User: The target is a protein from Rhabditida containing a 2-oxoacid dehydrogenase acyltransferase catalytic domain.

Target sequence: MLKEDKMIPISSYARTMVTSMTESLKIPRFGFCDEVNFDRIMTMRVELKKFEVTHSVRMSFMPIIIKAVSLALKKFPKLNAVMDKNVENVICKASHNISIAMDTPEGLVVPNIKHCEQLTLWEIAAELNRLQEAGSKMQIDPEDLKDGTFTLSNVGMIGGTYLVPVIMPPQLAIGAIGQISKLPRFDRQGNVCAASVVKFSWAADHRVIDGATVARFSNQVKRYLENPSNMIADLR

Starting nanobody (VHH): QVQLQESGGGLVQAGGSLRLSCVASGRFFSNSLMVWFRQAPGKERKFVAAILLGGYLYAESVKGRFTISRDNAKNTVHLQMNSLKPEDTAVYYCHSVILAYLIEYWGKGTQVTVSS

Here is the predicted structure of the unmutated complex.
Amino acid sequence: MLKEDKMIPISSYARTMVTSMTESLKIPRFGFCDEVNFDRIMTMRVELKKFEVTHSVRMSFMPIIIKAVSLALKKFPKLNAVMDKNVENVICKASHNISIAMDTPEGLVVPNIKHCEQLTLWEIAAELNRLQEAGSKMQIDPEDLKDGTFTLSNVGMIGGTYLVPVIMPPQLAIGAIGQISKLPRFDRQGNVCAASVVKFSWAADHRVIDGATVARFSNQVKRYLENPSNMIADLR
Amino acid sequence: QVQLQESGGGLVQAGGSLRLSCVASGRFFSNSLMVWFRQAPGKERKFVAAILLGGYLYAESVKGRFTISRDNAKNTVHLQMNSLKPEDTAVYYCHSVILAYLIEYWGKGTQVTVSS
Repeated sequence: MLKEDKMIPISSYARTMVTSMTESLKIPRFGFCDEVNFDRIMTMRVELKKFEVTHSVRMSFMPIIIKAVSLALKKFPKLNAVMDKNVENVICKASHNISIAMDTPEGLVVPNIKHCEQLTLWEIAAELNRLQEAGSKMQIDPEDLKDGTFTLSNVGMIGGTYLVPVIMPPQLAIGAIGQISKLPRFDRQGNVCAASVVKFSWAADHRVIDGATVARFSNQVKRYLENPSNMIADLR
Repeated sequence: QVQLQESGGGLVQAGGSLRLSCVASGRFFSNSLMVWFRQAPGKERKFVAAILLGGYLYAESVKGRFTISRDNAKNTVHLQMNSLKPEDTAVYYCHSVILAYLIEYWGKGTQVTVSS
């Protein structure tokens, strides 16, 4: 039992979040959804997990998705951009600071992994693990919250297929990643086979991003994830 | 899957009161941003009020007249509307954002009509 009144920042955070999210909901959004075959990513992750002890890092699907998104953002820089304060200019960012939506005991935080364009898969995984641990302890560094350029949300825990993600201002785009499902699909010979399918749902600020840009970006991410050798070919 | 169901709309004379309710099905209600929007015929959808944990926000046109509240035990958000005016006539929509994932859902709306 508290013996005297104590000022708790949570109340101020909740009011800030209400204001920010309410303003975000006024942004006209273009949505684009597609499925991605994860069969090859499933195999790739199994092989990578063999080296988790060597790197002292857990390798989930998210670091692989983050890197594929970062590679695609090189080709579509308008999606890695922020709106300026006066809503007069779009500022395309050189750094890919990929924000990850996280639930904490005190609410949503959206820390980002800095410079994903320069990081290996293991470095991205290490940063993701660090941010997840910091979030669970309510110890997110304010510097981890600044300067995000694009947001990803892993929705696999709650289920669902296609979703309607909410943009995090001043960023221009967000992607939601659905649950992995085993689904029947036809192969090239016309036979039914089991496929590991993930549904992706993208949203972008339609005031400044046209639908064709979102669709081409989604197609590029899909090409990377369905055929990861294309990611290797585009690494520097 | 989250589903939202509004109720409590109807016809009321100016100066009267109505209480709207929005019942959310599914998980994650307690940390959801809950918002009321309204849309008059032929007009854009407009923000009315929002609630998240201990924070709330109202449109200027409804401050002092409308009160948003939530009952987490019943997964319900309420909008108490007092001193109603004819310009409050609209379809009122319940909206939810599951903040853990930045995912939104919409209700089907409930009609509020305020007669002169």

What is the site like?

Advisor: It combines a helical stretch, including target M17, V18, M21, T22 and L25, with strands and loops carrying L108, V155, V166 and I174. Much of it is hydrophobic, though charged residues are present too. Numbering runs sequentially along each chain, without an antibody scheme.

All structures and outcomes here are computed, not measured. Each variant is compared with the best design so far, called the reference.

User: What happens with F28Y, L52D and Y101N in the binder?

Advisor: In CDR1, F28 touches target I158, and in CDR2, L52 meets target M17 and V18. In CDR3, Y101 lies against target N154, V155 and I158, with a backbone hydrogen bond to S153. The variant comes out far behind in the prediction, with no reliable placement. Putting a charge against hydrophobic residues may be costly, as may losing the ring at 101.

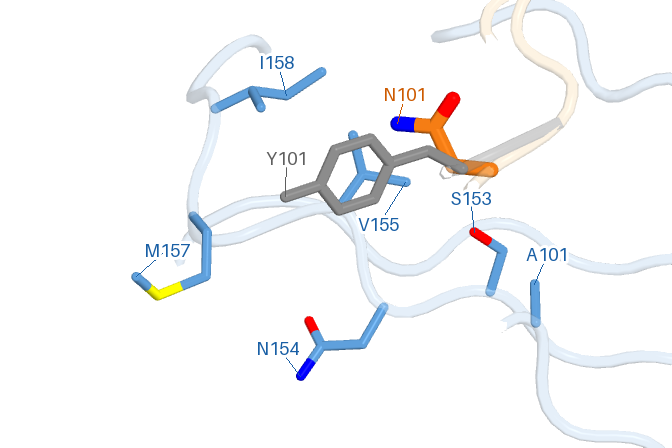
Y101N is overlaid on the reference pose, with the old side chain gray, the new one orange, and target residues including S153, V155 and I158 blue. Only one of the repeated predictions is pictured each time, with dashes for its possible hydrogen bonds; a bond that most other predictions lack is treated as absent in the text.

User: How about G55A, Y56T and Y101F?

Advisor: In CDR2, G55 grazes target A14, R15 and V18, and Y56 grazes the latter two. Binder Y101 meets target S153, N154, V155 and I158. This variant comes out ahead in the prediction and becomes the reference.

A55 now rests against target A14 and R15, while T56 makes no lasting contact. F101 keeps the tyrosine's partners except N154, suggesting that the hydroxyl is dispensable. The added methyl at 55 may improve packing, but no substitution can be credited alone.

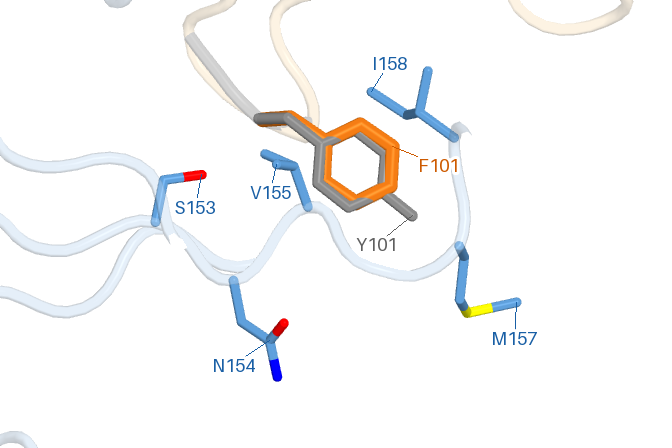
Y101F is shown with target S153, N154, V155 and I158.

User: And A55G, V97G and F101L?

Advisor: Binder A55 touches target A14 and R15, V97 in CDR3 touches target L25 and V166, and F101 covers target V155 and I158. The prediction puts this variant far behind. Its pose is uncertain, but all three side chains shrink, which probably leaves gaps in the packing.

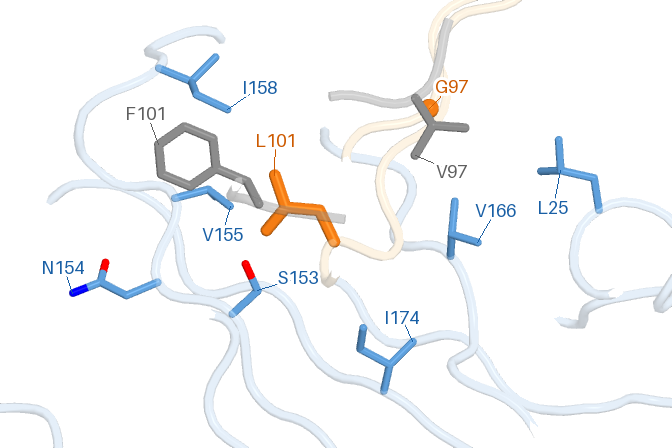
F101L and V97G are overlaid on the reference pose near target L25, V155, I158 and V166.

User: What about L99R, L102N and I103F, all in CDR3?

Advisor: L99 contacts target M17 and L108, and I103 contacts target V155, L163 and P165. L102 nestles among target M21, A101, L108, M168 and I174, with a backbone hydrogen bond to V166. The variant falls far behind, and the model cannot place it confidently. Charged arginine and polar asparagine likely suit these greasy surroundings poorly.

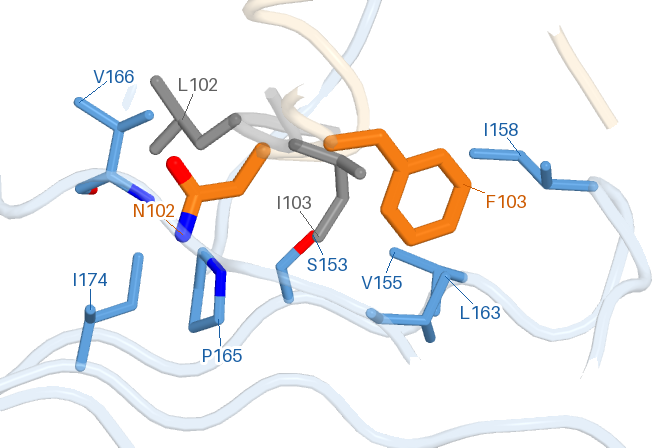
L102N and I103F are overlaid on the reference pose near target V155, L163, V166 and I174.

User: How do L99P and E104Q fare?

Advisor: L99 sits against target M17 and L108. E104, in CDR3, forms a salt bridge with target R29, touches V164 and V166, and pairs its backbone with that of V164. The pair lands far behind in the prediction, without a dependable pose. Proline restricts the backbone and removes an amide hydrogen, so it may distort the loop, though glutamine could contribute.

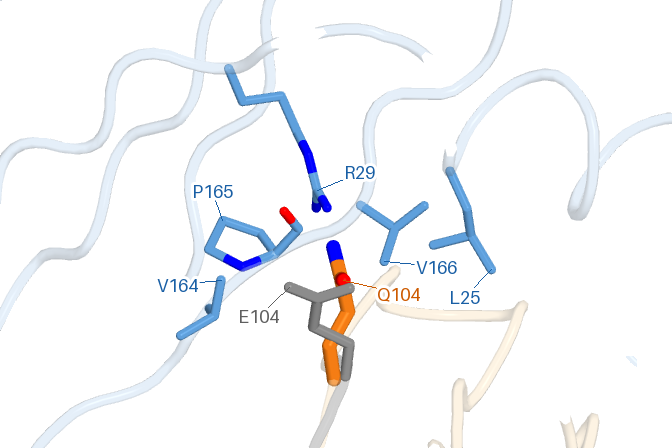
E104Q is overlaid on the reference pose beside target R29, V164 and V166.

User: What do L57R and E104S do?

Advisor: L57, in CDR2, rests on target V18 and T22, while E104 holds its salt bridge to target R29. The prediction places this variant ahead, making it the reference.

R57 lies along target V18 and T19, hydrogen bonds to T22 and the T19 backbone, and forms a salt bridge with E23, although positively charged K26 is close. S104 hydrogen bonds to target R29 and the V164 backbone, keeping the backbone pairing too. Elsewhere, binder L102 loses contact with target M21, and binder I103 with target P165. The new polar interactions plausibly outweigh these losses and the old salt bridge.

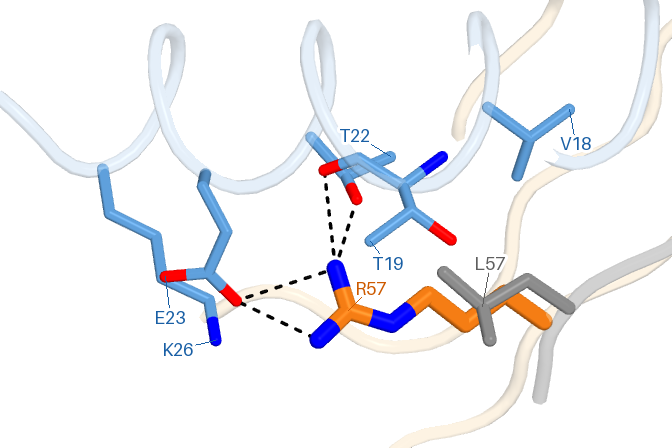
L57R is shown with target V18, T19, T22, E23 and K26.

User: What about R27I alone?

Advisor: R27, in CDR1, hydrogen bonds to the backbone of target M157. This single substitution comes out far behind in the prediction, with no trustworthy pose. Isoleucine's side chain cannot donate that bond, which suggests that the bond or the arginine's charge matters.

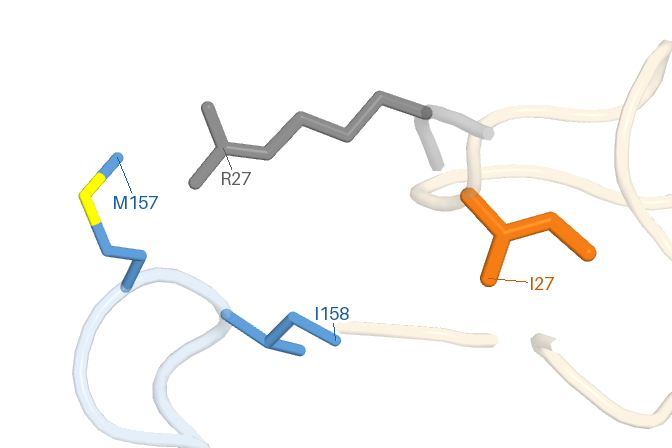
R27I is overlaid on the reference pose beside target M157 and I158.

User: And R27E with L102F?

Advisor: R27 bonds to the target M157 backbone, and L102 sits among target A101, L108, M168 and I174. Together the substitutions leave the variant far behind, its predicted position unresolved. Glutamate reverses the charge and phenylalanine adds bulk, so either could be responsible.

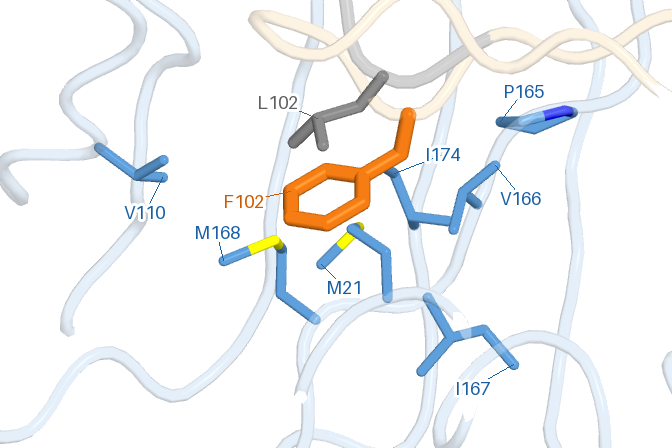
L102F is overlaid on the reference pose near target V110, V166, M168 and I174.

User: How does L99P fare with S104Q?

Advisor: L99 touches target M17, M21 and L108 in this reference, and S104 bonds to target R29 and V164. The variant ends up far behind in the prediction and lacks a reliable pose. Loop distortion is again plausible, but P99 and Q104 appear together both times, so their effects cannot be separated.

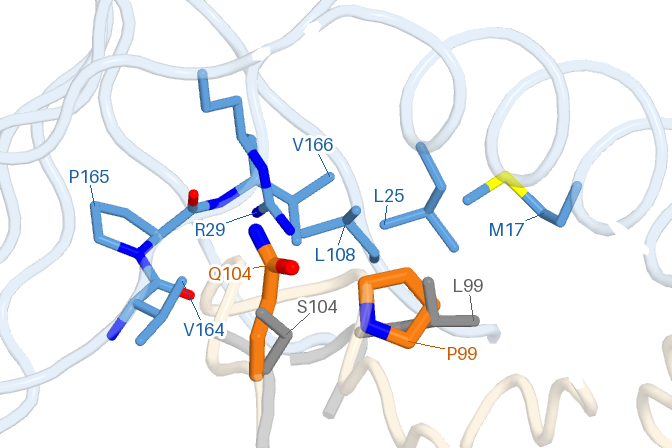
L99P and S104Q are overlaid on the reference pose near target M17, R29, L108 and V164.

User: What follows from L52M and Y105L?

Advisor: L52 presses against target A14, M17 and V18, while Y105 in CDR3 only brushes target I158 and L163. The prediction has this variant far behind. There is no confident structure to explain so large a drop, though preserving hydrophobicity is apparently not enough.

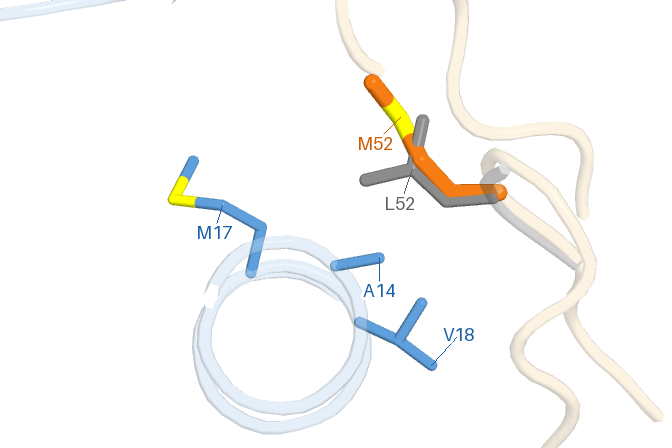
L52M is overlaid on the reference pose beside target A14, M17 and V18.

User: What about A50S with L102F?

Advisor: A50, in CDR2, lightly touches target V18 and T22, and L102 occupies the pocket by target L108 and I174. This combination falls far behind in the prediction, with no settled placement. Serine adds polarity near the helix, but the larger ring at 102 is also a suspect.

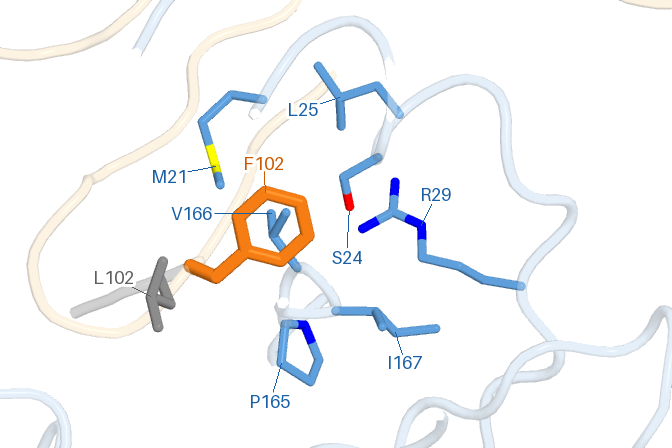
L102F is overlaid on the reference pose near target M21, L25 and V166.

User: And L102F by itself?

Advisor: The leucine contacts target A101, L108, M168 and I174 and pairs its backbone with V166. Even alone, the substitution comes out far behind in the prediction. F102 keeps those contacts and adds target M21 and V110, so lost contacts do not explain the result. The rigid ring may crowd a pocket better shaped for leucine, which could also account for both earlier variants containing it.

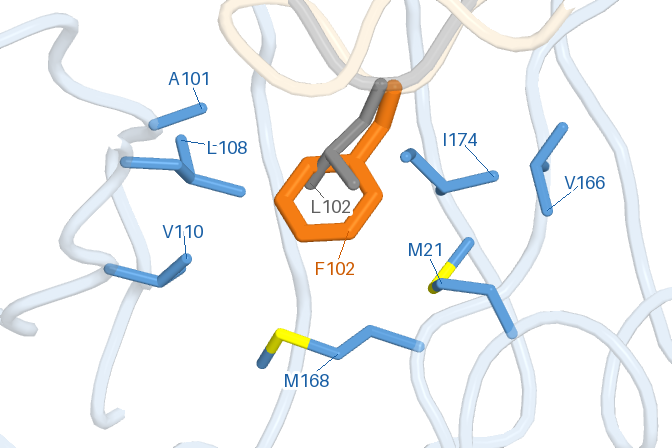
L102F is shown among target M21, A101, L108, V110, M168 and I174.

User: How about L33I and I98L?

Advisor: L33, in CDR1, touches target V18 and M21, while I98 in CDR3 has no consistent target contact. The variant comes out behind in the prediction. I33 keeps target M21 but trades V18 for M17, and L98 just reaches target I158. Moving the side-chain branch points may worsen the fit on the helix or alter the loop.

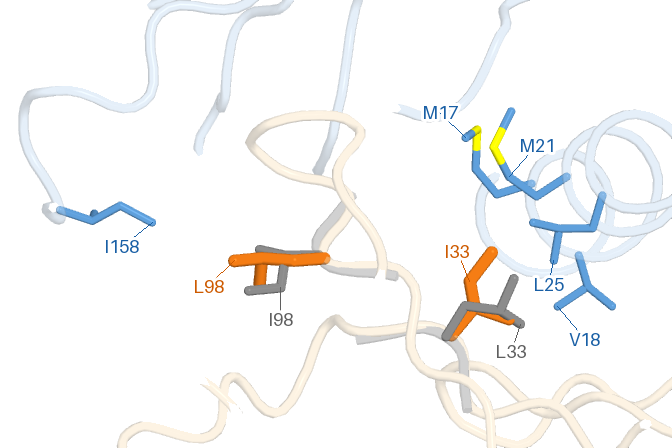
L33I and I98L are shown with target M17, V18, M21 and I158.

User: What does N31K do?

Advisor: N31, in CDR1, makes no persistent contact with the target. The substitution comes out ahead in the prediction and is carried forward. K31 only skims target D103. Attraction between their opposite charges may help, but so faint a contact does not establish the cause.

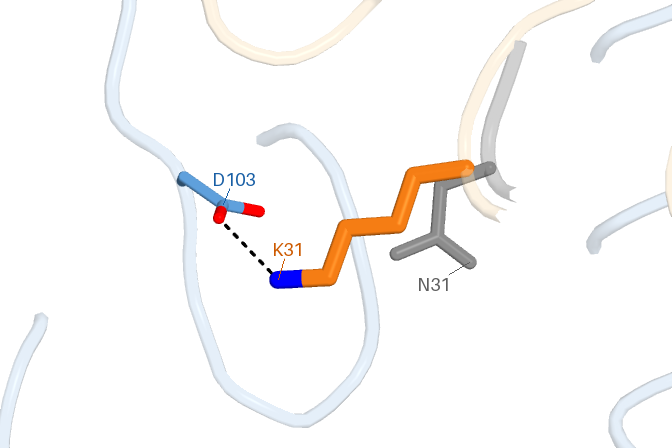
N31K is shown beside target D103.

User: Which design is best overall?

Advisor: The one carrying N31K, G55A, Y56T, L57R, Y101F and E104S, which comes out far ahead of the start in the prediction and has a confidently modelled interface.

Its sequence: QVQLQESGGGLVQAGGSLRLSCVASGRFFSKSLMVWFRQAPGKERKFVAAILLGATRYAESVKGRFTISRDNAKNTVHLQMNSLKPEDTAVYYCHSVILAFLISYWGKGTQVTVSS

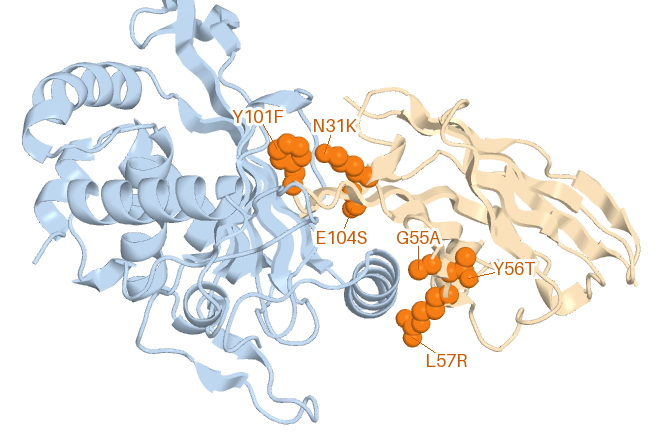
The whole final complex shows the target in pale blue and the binder in pale orange, with side chains that differ from the start as orange spheres.

User: What does this target want from a binder?

Advisor: The predictions favor a closely fitted hydrophobic CDR3. Binder V97 and L99 span the target's helix and loops, L102 fills the pocket by target L108 and I174, and aromatic F101 joins I103 over target V155 and I158. Backbone hydrogen bonds from binder positions 101, 102 and 104 anchor the loop. Binder L33, L52 and small A55 cover the helix, along with framework F37 and F47, which no variant tests.

Around that core, the predictions favor polar partners: arginine at 27 for the target M157 backbone, lysine at 31 near target D103, and, as a pair, arginine at 57 by target E23 and serine at 104 by target V164.

They disfavor phenylalanine at 102 and isoleucine at 27, each on its own. Combined substitutions also argue, less specifically, against charged or polar residues in the hydrophobic core, shrinking its side chains, or proline at 99. Even conservative swaps can fall behind, so shape appears to matter alongside hydrophobicity.